Fitting a nanobody to the surface of RecX

A protein surface that mixes charged and greasy side chains poses an awkward chemical problem. Covering its hydrophobic parts releases water and can favor binding, but covering a charge is costly unless a polar partner replaces the water it loses. The site here, on the regulatory protein RecX from a Marinimicrobia bacterium, is such a mixture, with lysines, arginines and acidic residues lying among tyrosines and aliphatic side chains.

The target sequence is: MPQITAIKVNKKRPNRRSIFIDGQFAFTVSEGIFFQHNLEEGGELSDKQIKELTTADEFYKAKQAAVNLLSYRPRSIKEVSNRLVQKGWNQDLADRVTGELVDKGYLNDEEFAAIFARDRAKNKCLGPVALKSELIKTGVAQKIIEKTIEAVYSKYPADELIQRLMKKRGIDLDVPLVKKEKQRFINLLKRKGFTWDQMESVVRNLSVKTAN

The starting binder is a nanobody of 126 residues: QVQLVESGGGLVQAGGSLRLSCAVSGRTRRLPAIGWFRQAPGKEREFVATIDLVLDELLYADSVKGRFTISRDTAKNMVFLQMNSLKIEDTALYYCAVAATLRDYDYEDPESYNYWGQGTQVTVSS

Modelled complex:
């Protein structure tokens, strides 16, 4: 019969207890679970109890890891789940952790996508093609991506973002450009991920002086 | 914005009991922790108890373990501190506090809490 051989106070979380079974560390428990289960040195635990308590400890540790990730910045559900699996928890446990955090409101892909998109459009003048590509990499659902792109460019229209890029580069619509300067600006807009329809309007309005 | 209103303080004999209440209002979704602190005259604010709502964990200061119980009524947005076996040393102004930032560090630190109530006085007489 597995037997509790030591109970130690956890240094980092003093309301947690480390339980040793047959001389080896087995799991940690909260103080409440410790008292509820009447855990004591010399006490016996069935294999089923050990499995249940070990699983509860892993769930707690995985939640703690997810909380730590979220404390640095907003993250998508898929990013948190993937990071938990990378840290060694199985997919079923990661899904249960992320599911609980969604239910509690600490994970929300719609809110994440909105914050992500606003930063890229407003602060980095990113166009919809590149923003869509970046959002796909975050694992947010396609329907959320489509809604998010529509909303962010309704608030930060692409022509206003392109105008900000022109101003930043010293480009004035009333002053003709050297052909190479116009091409470099068009290449910038392509890299920023603006659509051809968005760029076409700007291209038609940029004057080019005869080269020398 | 979160607003906190404490109640239930008063004068009580040593060995007696009091139950403090904290009504939490405003933006109450996704609060990571709600707790109680106390401050005796001339002393720094000290940790009493907290509910870590993300990890579903109750935390108590060593000085109150076994005597105080923190609990929550989610439907009413109320947090309670049941104080039993009160000692003269428990005399203090008791504050309810809310952490609004998701953290994986010490909720025993008052710096972790963003919103505070006005406090309710508990006085324990001999």
């Amino acid at each position: 019969m597995p037997q509790i051989t030591a109970i130690k106070v956890n240094k980092k979380r003093p309301n947690r207890r480390s339980i040793f079974i047959d001389g080896q560390f087995a799991f940690t428990v909260s103080e409440g679970i410790f008292f509820q289960h009447n855990l004591e040195e010399g006490g016996e635990l069935s294999d089923k109890q050990i499995k249940e308590l070990t699983t509860a400890d892993e769930f707690y540790k995985a939640k703690q890891a997810a909380v730590n990730l979220l404390s640095y910045r907003p993250r998508s559900i898929k990013e948190v789940s993937n990071r938990l699996v990378q840290k060694g928890w199985n997919q079923d446990l990661a899904d249960r952790v992320t599911g609980e955090l969604v239910d509690k409101g600490y994970l929300n892909d719609e809110e994440f996508a909105a914050i992500f998109a606003r930063d890229r459009a407003k602060n980095k003048c990113l166009g919809p093609v590149a923003l869509k590509s970046e959002l796909i990499k975050t694992g947010v659902a396609q329907k959320i991506i489509e809604k998010t792109i529509e909303a962010v460019y309704s608030k930060y229209p692409a022509d206003e973002l392109i105008q900000r890029l022109m101003k930043k580069r010293g480009i004035d619509l009333d002053v003709p450009l050297v052909k190479k300067e116009k091409q470099r600006f068009i290449n910038l807009l392509k890299r920023k991920g603006f659509t051809w329809d968005q760029m076409e309007s700007v291209v038609r309005n940029l004057s080019v002086k005869t080269a020398n | 914005q979160v607003q906190l209103v404490e109640s239930g303080g008063g004068l009580v004999q040593a060995g007696g009991s009091l139950r403090l209440s904290c009504a939490v209002s405003g933006r109450t979704r996704r609060l990571p922790a709600i707790g109680w602190f106390r401050q005796a005259p001339g002393k720094e604010r000290e940790f009493v108890a907290t509910i870590d709502l993300v990890l579903d964990e109750l935390l108590y200061a060593d000085s109150v373990k076994g005597r105080f119980t923190i609990s929550r009524d989610t439907a009413k947005n109320m947090v309670f501190l049941q104080m039993n076996s009160l000692k003269i040393e428990d005399t203090a102004l008791y504050y309810c506090a809310v952490a609004a930032t998701l953290r994986d560090y010490d909720y025993e630190d008052p710096e972790s809490y963003n919103y505070w109530g006005q406090g309710t006085q508990v006085t324990v007489s001999s």

Residues are numbered sequentially along each chain, with no antibody numbering scheme, and the binder's three binding loops are CDR1, CDR2 and CDR3. All structures and binding outcomes here are computed predictions, not measurements. Each step starts from the best design so far, and only improvements are carried forward.

The first step is E57L, in CDR2, and its outcome is no real change in predicted binding. The glutamate forms salt bridges with target R13 and R16, and both hydrogen bonds to and rests against target Y60. With leucine the binder shifts, meeting target G32, Q36 and Y60, while binder D52 loses its own bridge to R13. New packing may offset the lost charge pairs. E57 stays.

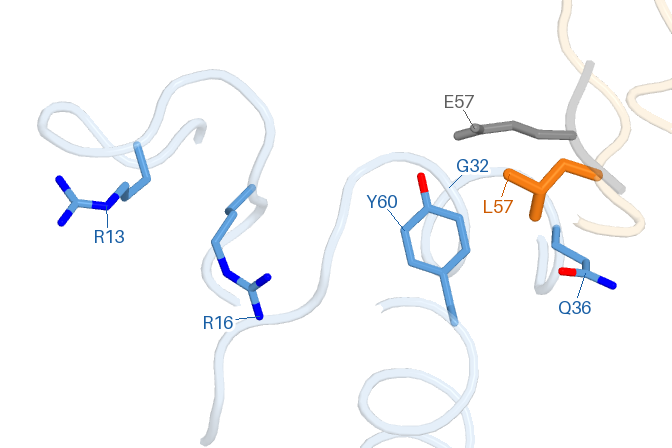
E57L with target R13, R16, G32, Q36 and Y60, showing the old side chain in gray, the new one in orange and target residues in blue. Only one of the repeated predictions is pictured each time, with dashes for its possible hydrogen bonds; some don't hold up in repeat predictions, and the text doesn't count them.

Here's what L102R does to this binder: it lowers predicted affinity. The CDR3 leucine lies against target L70 and Y106, a hydrophobic patch that is probably a poor place for a charge. The variant cannot be placed reliably on the target, so the arginine's contacts are unknown. Leucine is retained.

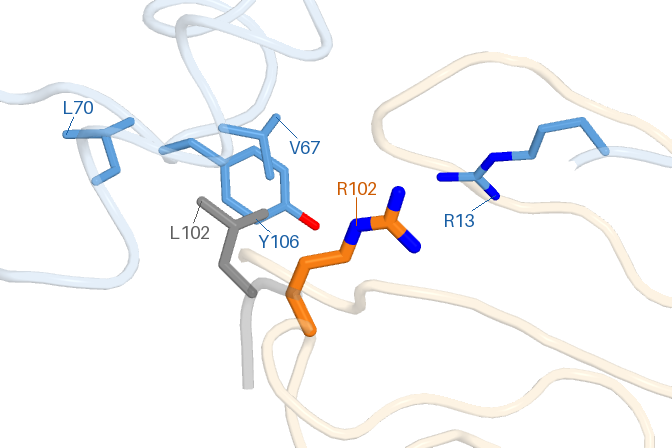
L102R, shown with target R13, V67, L70 and Y106.

In silico, the D52R/L58R variant's affinity declines relative to the best design so far. In CDR2, D52 pairs with target R13, while L58 only grazes target N15. No dependable binding geometry emerges for the variant. Turning a salt bridge into a meeting of positive charges is a plausible cause, though the two changes cannot be separated.

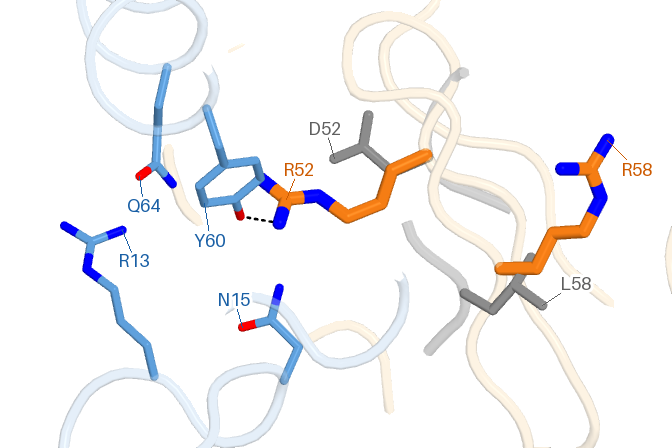
D52R/L58R, shown with target R13, N15, Y60 and Q64.

The D56Y variant is predicted to bind less tightly than the best design so far. This CDR2 aspartate bridges to target K63 and K104, but also sits near the like-charged target E100. Tyrosine removes both attraction and repulsion, and the binder's placement becomes uncertain. The lysine pairing seems to be worth more than the nearby acid costs.

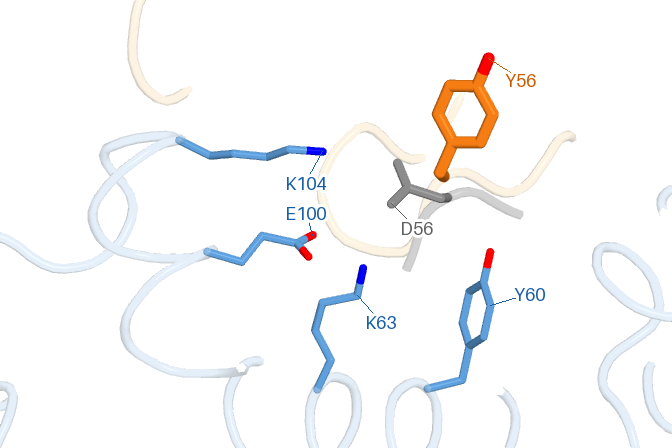
D56Y, shown with target Y60, K63, E100 and K104.

The outcome of L55I/L58Y is a loss of predicted binding. Binder L55 nestles against Y60, K63 and Q64 on a target helix, whereas binder L58 is peripheral. Isoleucine branches closer to the backbone and may fit that helix poorly, or the tyrosine may be too bulky. Without a trustworthy model of the complex, neither can be singled out.

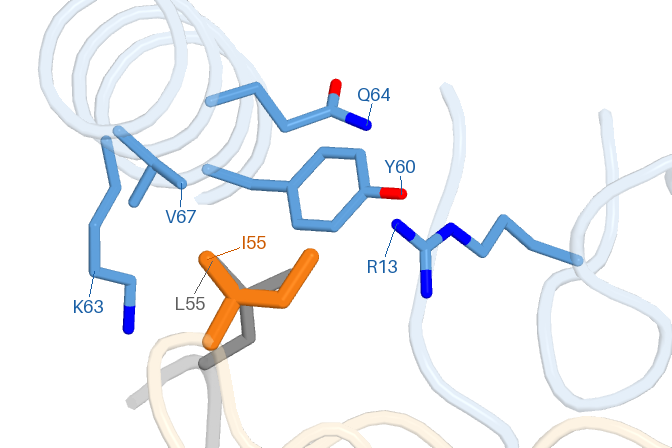
The L55I change, shown with target Y60, K63, Q64 and V67.

Here's what L55P does: it lowers computed affinity. The leucine's packing against target Y60, K63 and Q64 gives way to an arrangement too uncertain to read. Proline has less reach and restricts the backbone, so it may both shrink the contact and distort CDR2. The starting design remains the best so far.

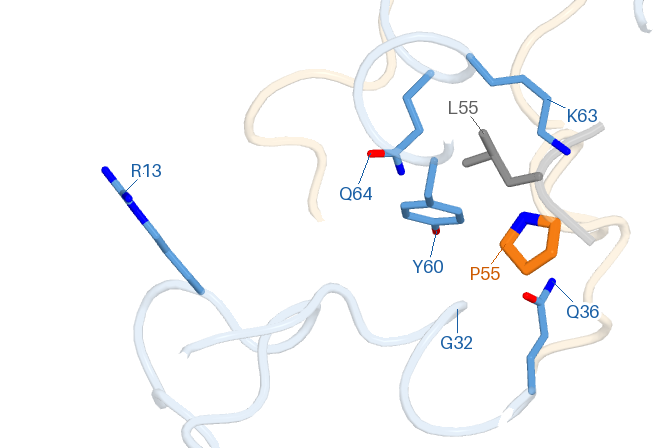
L55P, shown with target R13, G32, Q36, Y60, K63 and Q64.

For L31W/P32A, in CDR1, modelled affinity improves over the best design so far. Binder L31 hydrogen bonds through its backbone to target Y106, and tryptophan keeps that bond. Binder P32 only brushes Y106, and alanine makes no consistent contact. These contacts do not explain the gain, and neither change can take the credit alone. Both are carried forward.

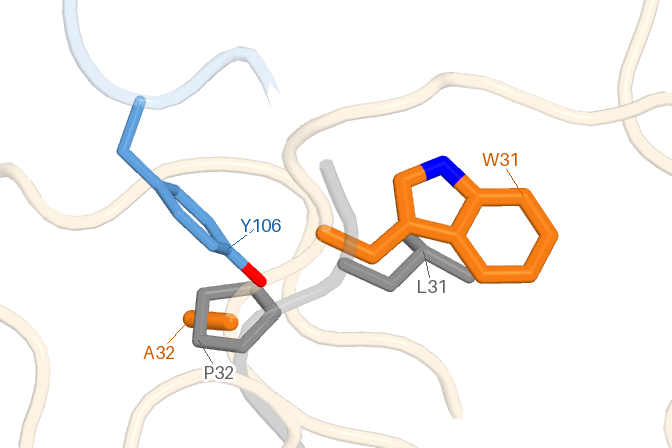
L31W/P32A, shown with target Y106.

The D56K variant is expected to bind far less tightly than the best design so far. An acid that pairs with target K63 and K104 becomes yet another lysine, and no convincing complex results. Target E100 could in principle offer a partner, but lost salt bridges and repulsion from the target's lysines probably dominate. D56 stays.

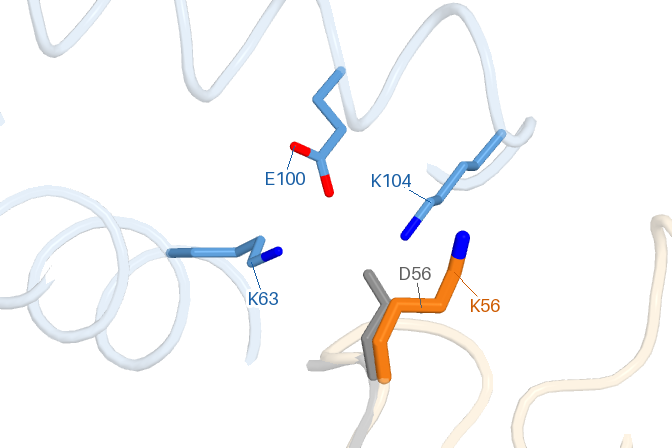
D56K laid onto the earlier design's pose, with target K63, E100 and K104.

The outcome of L55F is a gain in predicted binding. Phenylalanine keeps the leucine's contacts with target Y60, K63 and Q64 and extends to V67. Packing around that target valine also rearranges, as binder L102 gains contact with it and binder V54 loses contact. The broad ring likely covers more of the helix, including the hydrocarbon stems of its polar side chains. F55 joins the design.

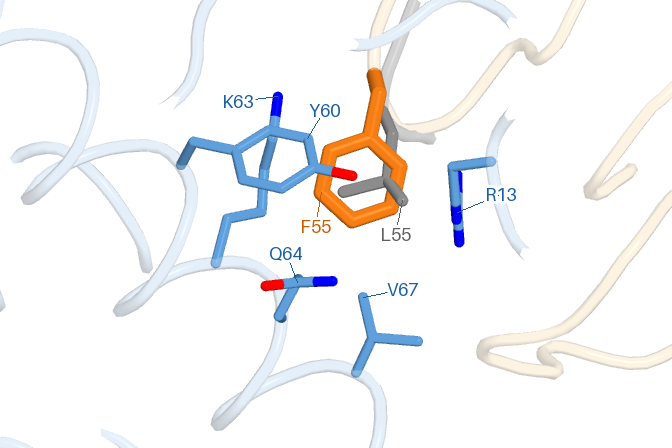
L55F, shown with target Y60, K63, Q64 and V67.

Here's what L58V does to this binder: it leaves predicted affinity about the same. Valine, like leucine, hardly reaches target N15, so trimming this side chain probably matters little. Binder L102 picks up a contact with target S71, without evident benefit, and the design keeps L58.

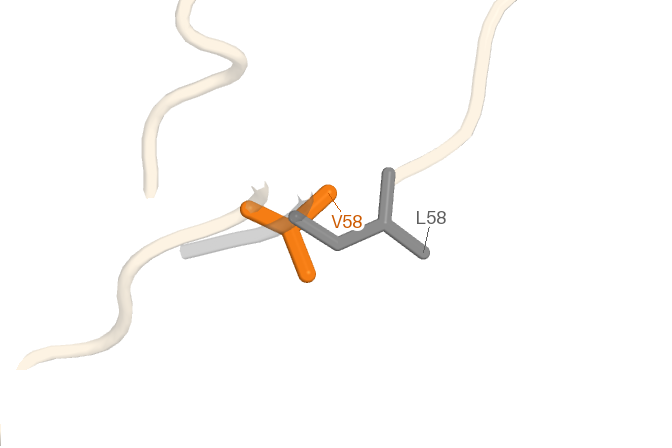
L58V, with no target residue near enough to be drawn.

In silico, the R30D/F55I variant's affinity falls far below that of the best design so far. Beforehand, R30 in CDR1 lies against target G105 and Y106, and binder F55 spans the target helix from Y60 to V67. Afterward, the binder has no well-defined position. Losing the ring plausibly hurts, but the charge reversal could contribute as well. Neither change is kept.

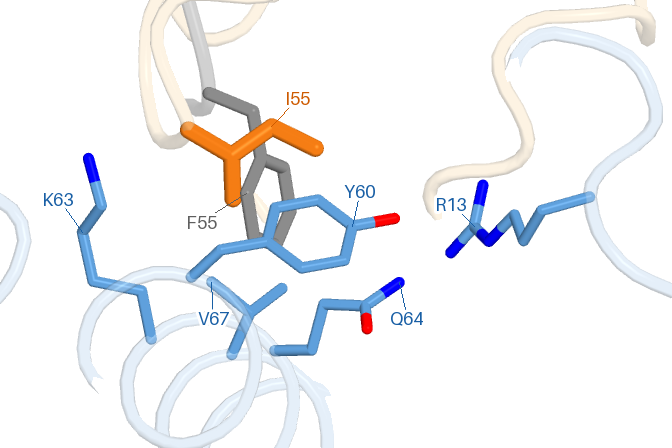
The F55I change, shown with target Y60, K63, Q64 and V67.

The complex with the D56R variant is predicted to be much weaker than with the best design so far. At this stage binder D56 pairs with target K104 and remains close to target E100. The arginine's contacts cannot be assigned with confidence. With tyrosine unfavorable and both positive residues more so, this position appears to need its negative charge.

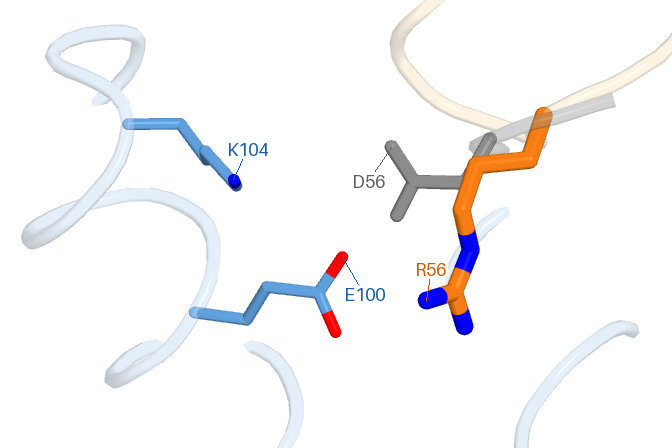
D56R, shown with target E100 and K104.

The outcome of V54E is a large loss of computed binding. This CDR2 valine presses against target Y106 while its backbone hydrogen bonds to target K63 and K104. Those lysines might seem to invite an acid, yet the variant finds no reliable fit. A likely reason is that the backbone already serves them, leaving the side chain in a hydrophobic spot where charge is costly. V54 stays.

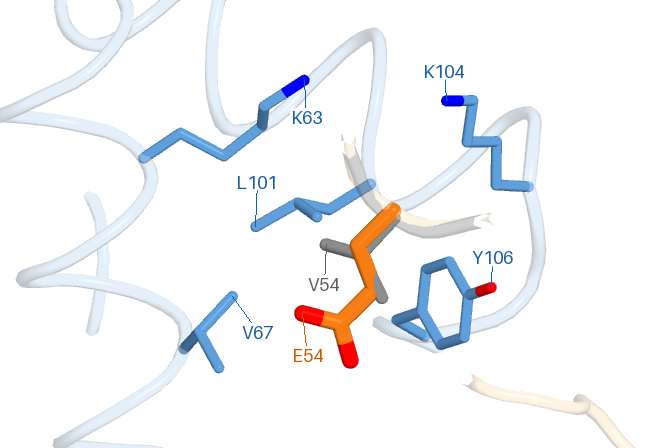
V54E laid onto the earlier design's pose, with target K63, V67, L101, K104 and Y106.

Here's what D104N, in CDR3, does: it raises predicted affinity. The binder's aspartate has no lasting target contact in the best design so far, whereas asparagine forms a backbone-to-backbone hydrogen bond with target S71. Binder R29 also gains packing against target K104. Since the new bond uses the main chain, the effect is probably indirect, with a neutral side chain letting the loop settle closer. N104 is carried forward.

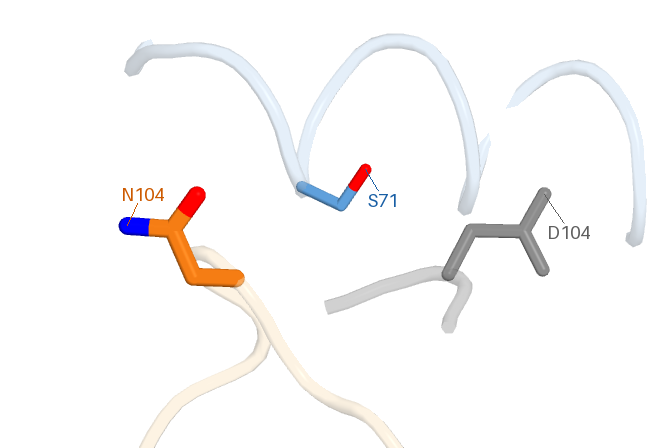
D104N with target S71, the old binder laid onto the new pose.

With R29F, modelled affinity declines relative to the best design so far. The CDR1 arginine hydrogen bonds to the backbone of target V102 and leans on target K104. The phenylalanine ring cannot donate that bond and merely skims target Y106. Binder R30 also loses its backbone bond to target K104 and its packing on Y106, and binder N104 loses its bond to target S71. R29, which stays, may therefore steady more than its own corner.

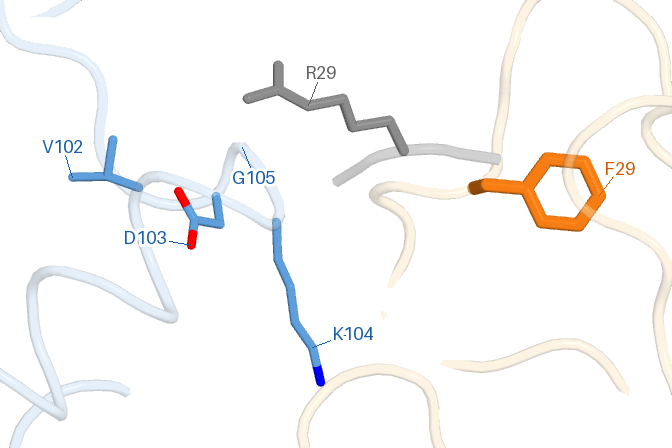
R29F, shown with target V102, D103, K104 and G105.

The R29F/L102F variant is predicted to bind less tightly than the best design so far. Binder F102 keeps the leucine's contacts with target V67, L70 and Y106 and adds S71, while binder Y105 gains packing on target V67 and a hydrogen bond to the backbone of target N68. But binder F29 has no stable contact, and the backbone bonds from binder R30 and N104 vanish again. The added contacts apparently cannot make up for the missing arginine, and both changes are dropped.

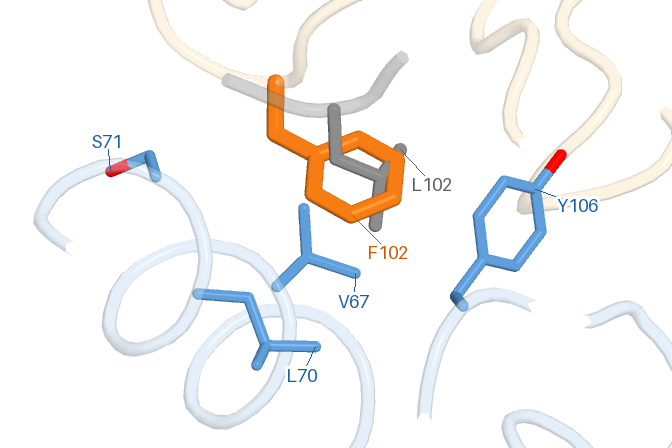
The L102F change, shown with target V67, L70, S71 and Y106.

The outcome of R30G is a gain in predicted binding. Glycine gives up the arginine's packing against target G105 and Y106 and its salt bridge with target E111, keeping only the backbone-to-backbone bond with target K104. The contacts alone do not account for this, though glycine's freedom to adopt unusual backbone angles may ease the fit of CDR1. The change is kept.

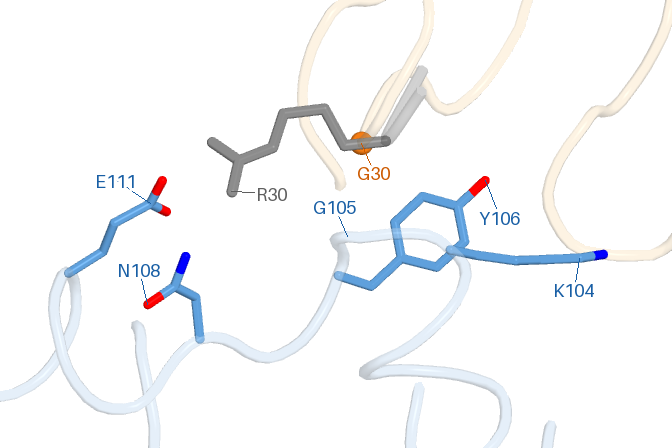
R30G, shown with target K104, G105, Y106, N108 and E111.

The best design overall carries R30G/L31W/P32A/L55F/D104N. It has a confidently modelled interface and is predicted to bind far better than the starting nanobody.

Its sequence is: QVQLVESGGGLVQAGGSLRLSCAVSGRTRGWAAIGWFRQAPGKEREFVATIDLVFDELLYADSVKGRFTISRDTAKNMVFLQMNSLKIEDTALYYCAVAATLRNYDYEDPESYNYWGQGTQVTVSS

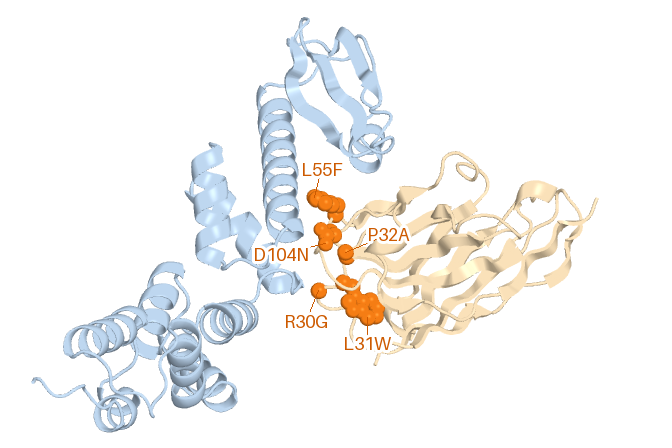
The whole final complex, with the target in pale blue, the binder in pale orange and side chains that differ from the start as orange spheres.

Against this target, the predictions favor a hydrophobic center made of an aromatic ring at binder position 55, valine at 54 and leucine at 102, together covering target Y60, V67, L70 and Y106. Around it they favor an acid at binder 56 facing target K104, and arginine at binder 29 bonding to the backbone of target V102 and D103. Binder E57 pairs with target R13, although leucine does about as well there in a shifted pose.

Main-chain hydrogen bonds carry much of the rest, and here the predictions favor glycine at binder 30, tryptophan and alanine as a pair at 31 and 32, and neutral asparagine at 104. They argue against putting charge into the hydrophobic center, placing proline at binder 55, or trading the charged side chains at 29 and 56 for aromatic rings. Among single changes, those most worth avoiding are an acid at binder 54 and a positive charge at binder 56.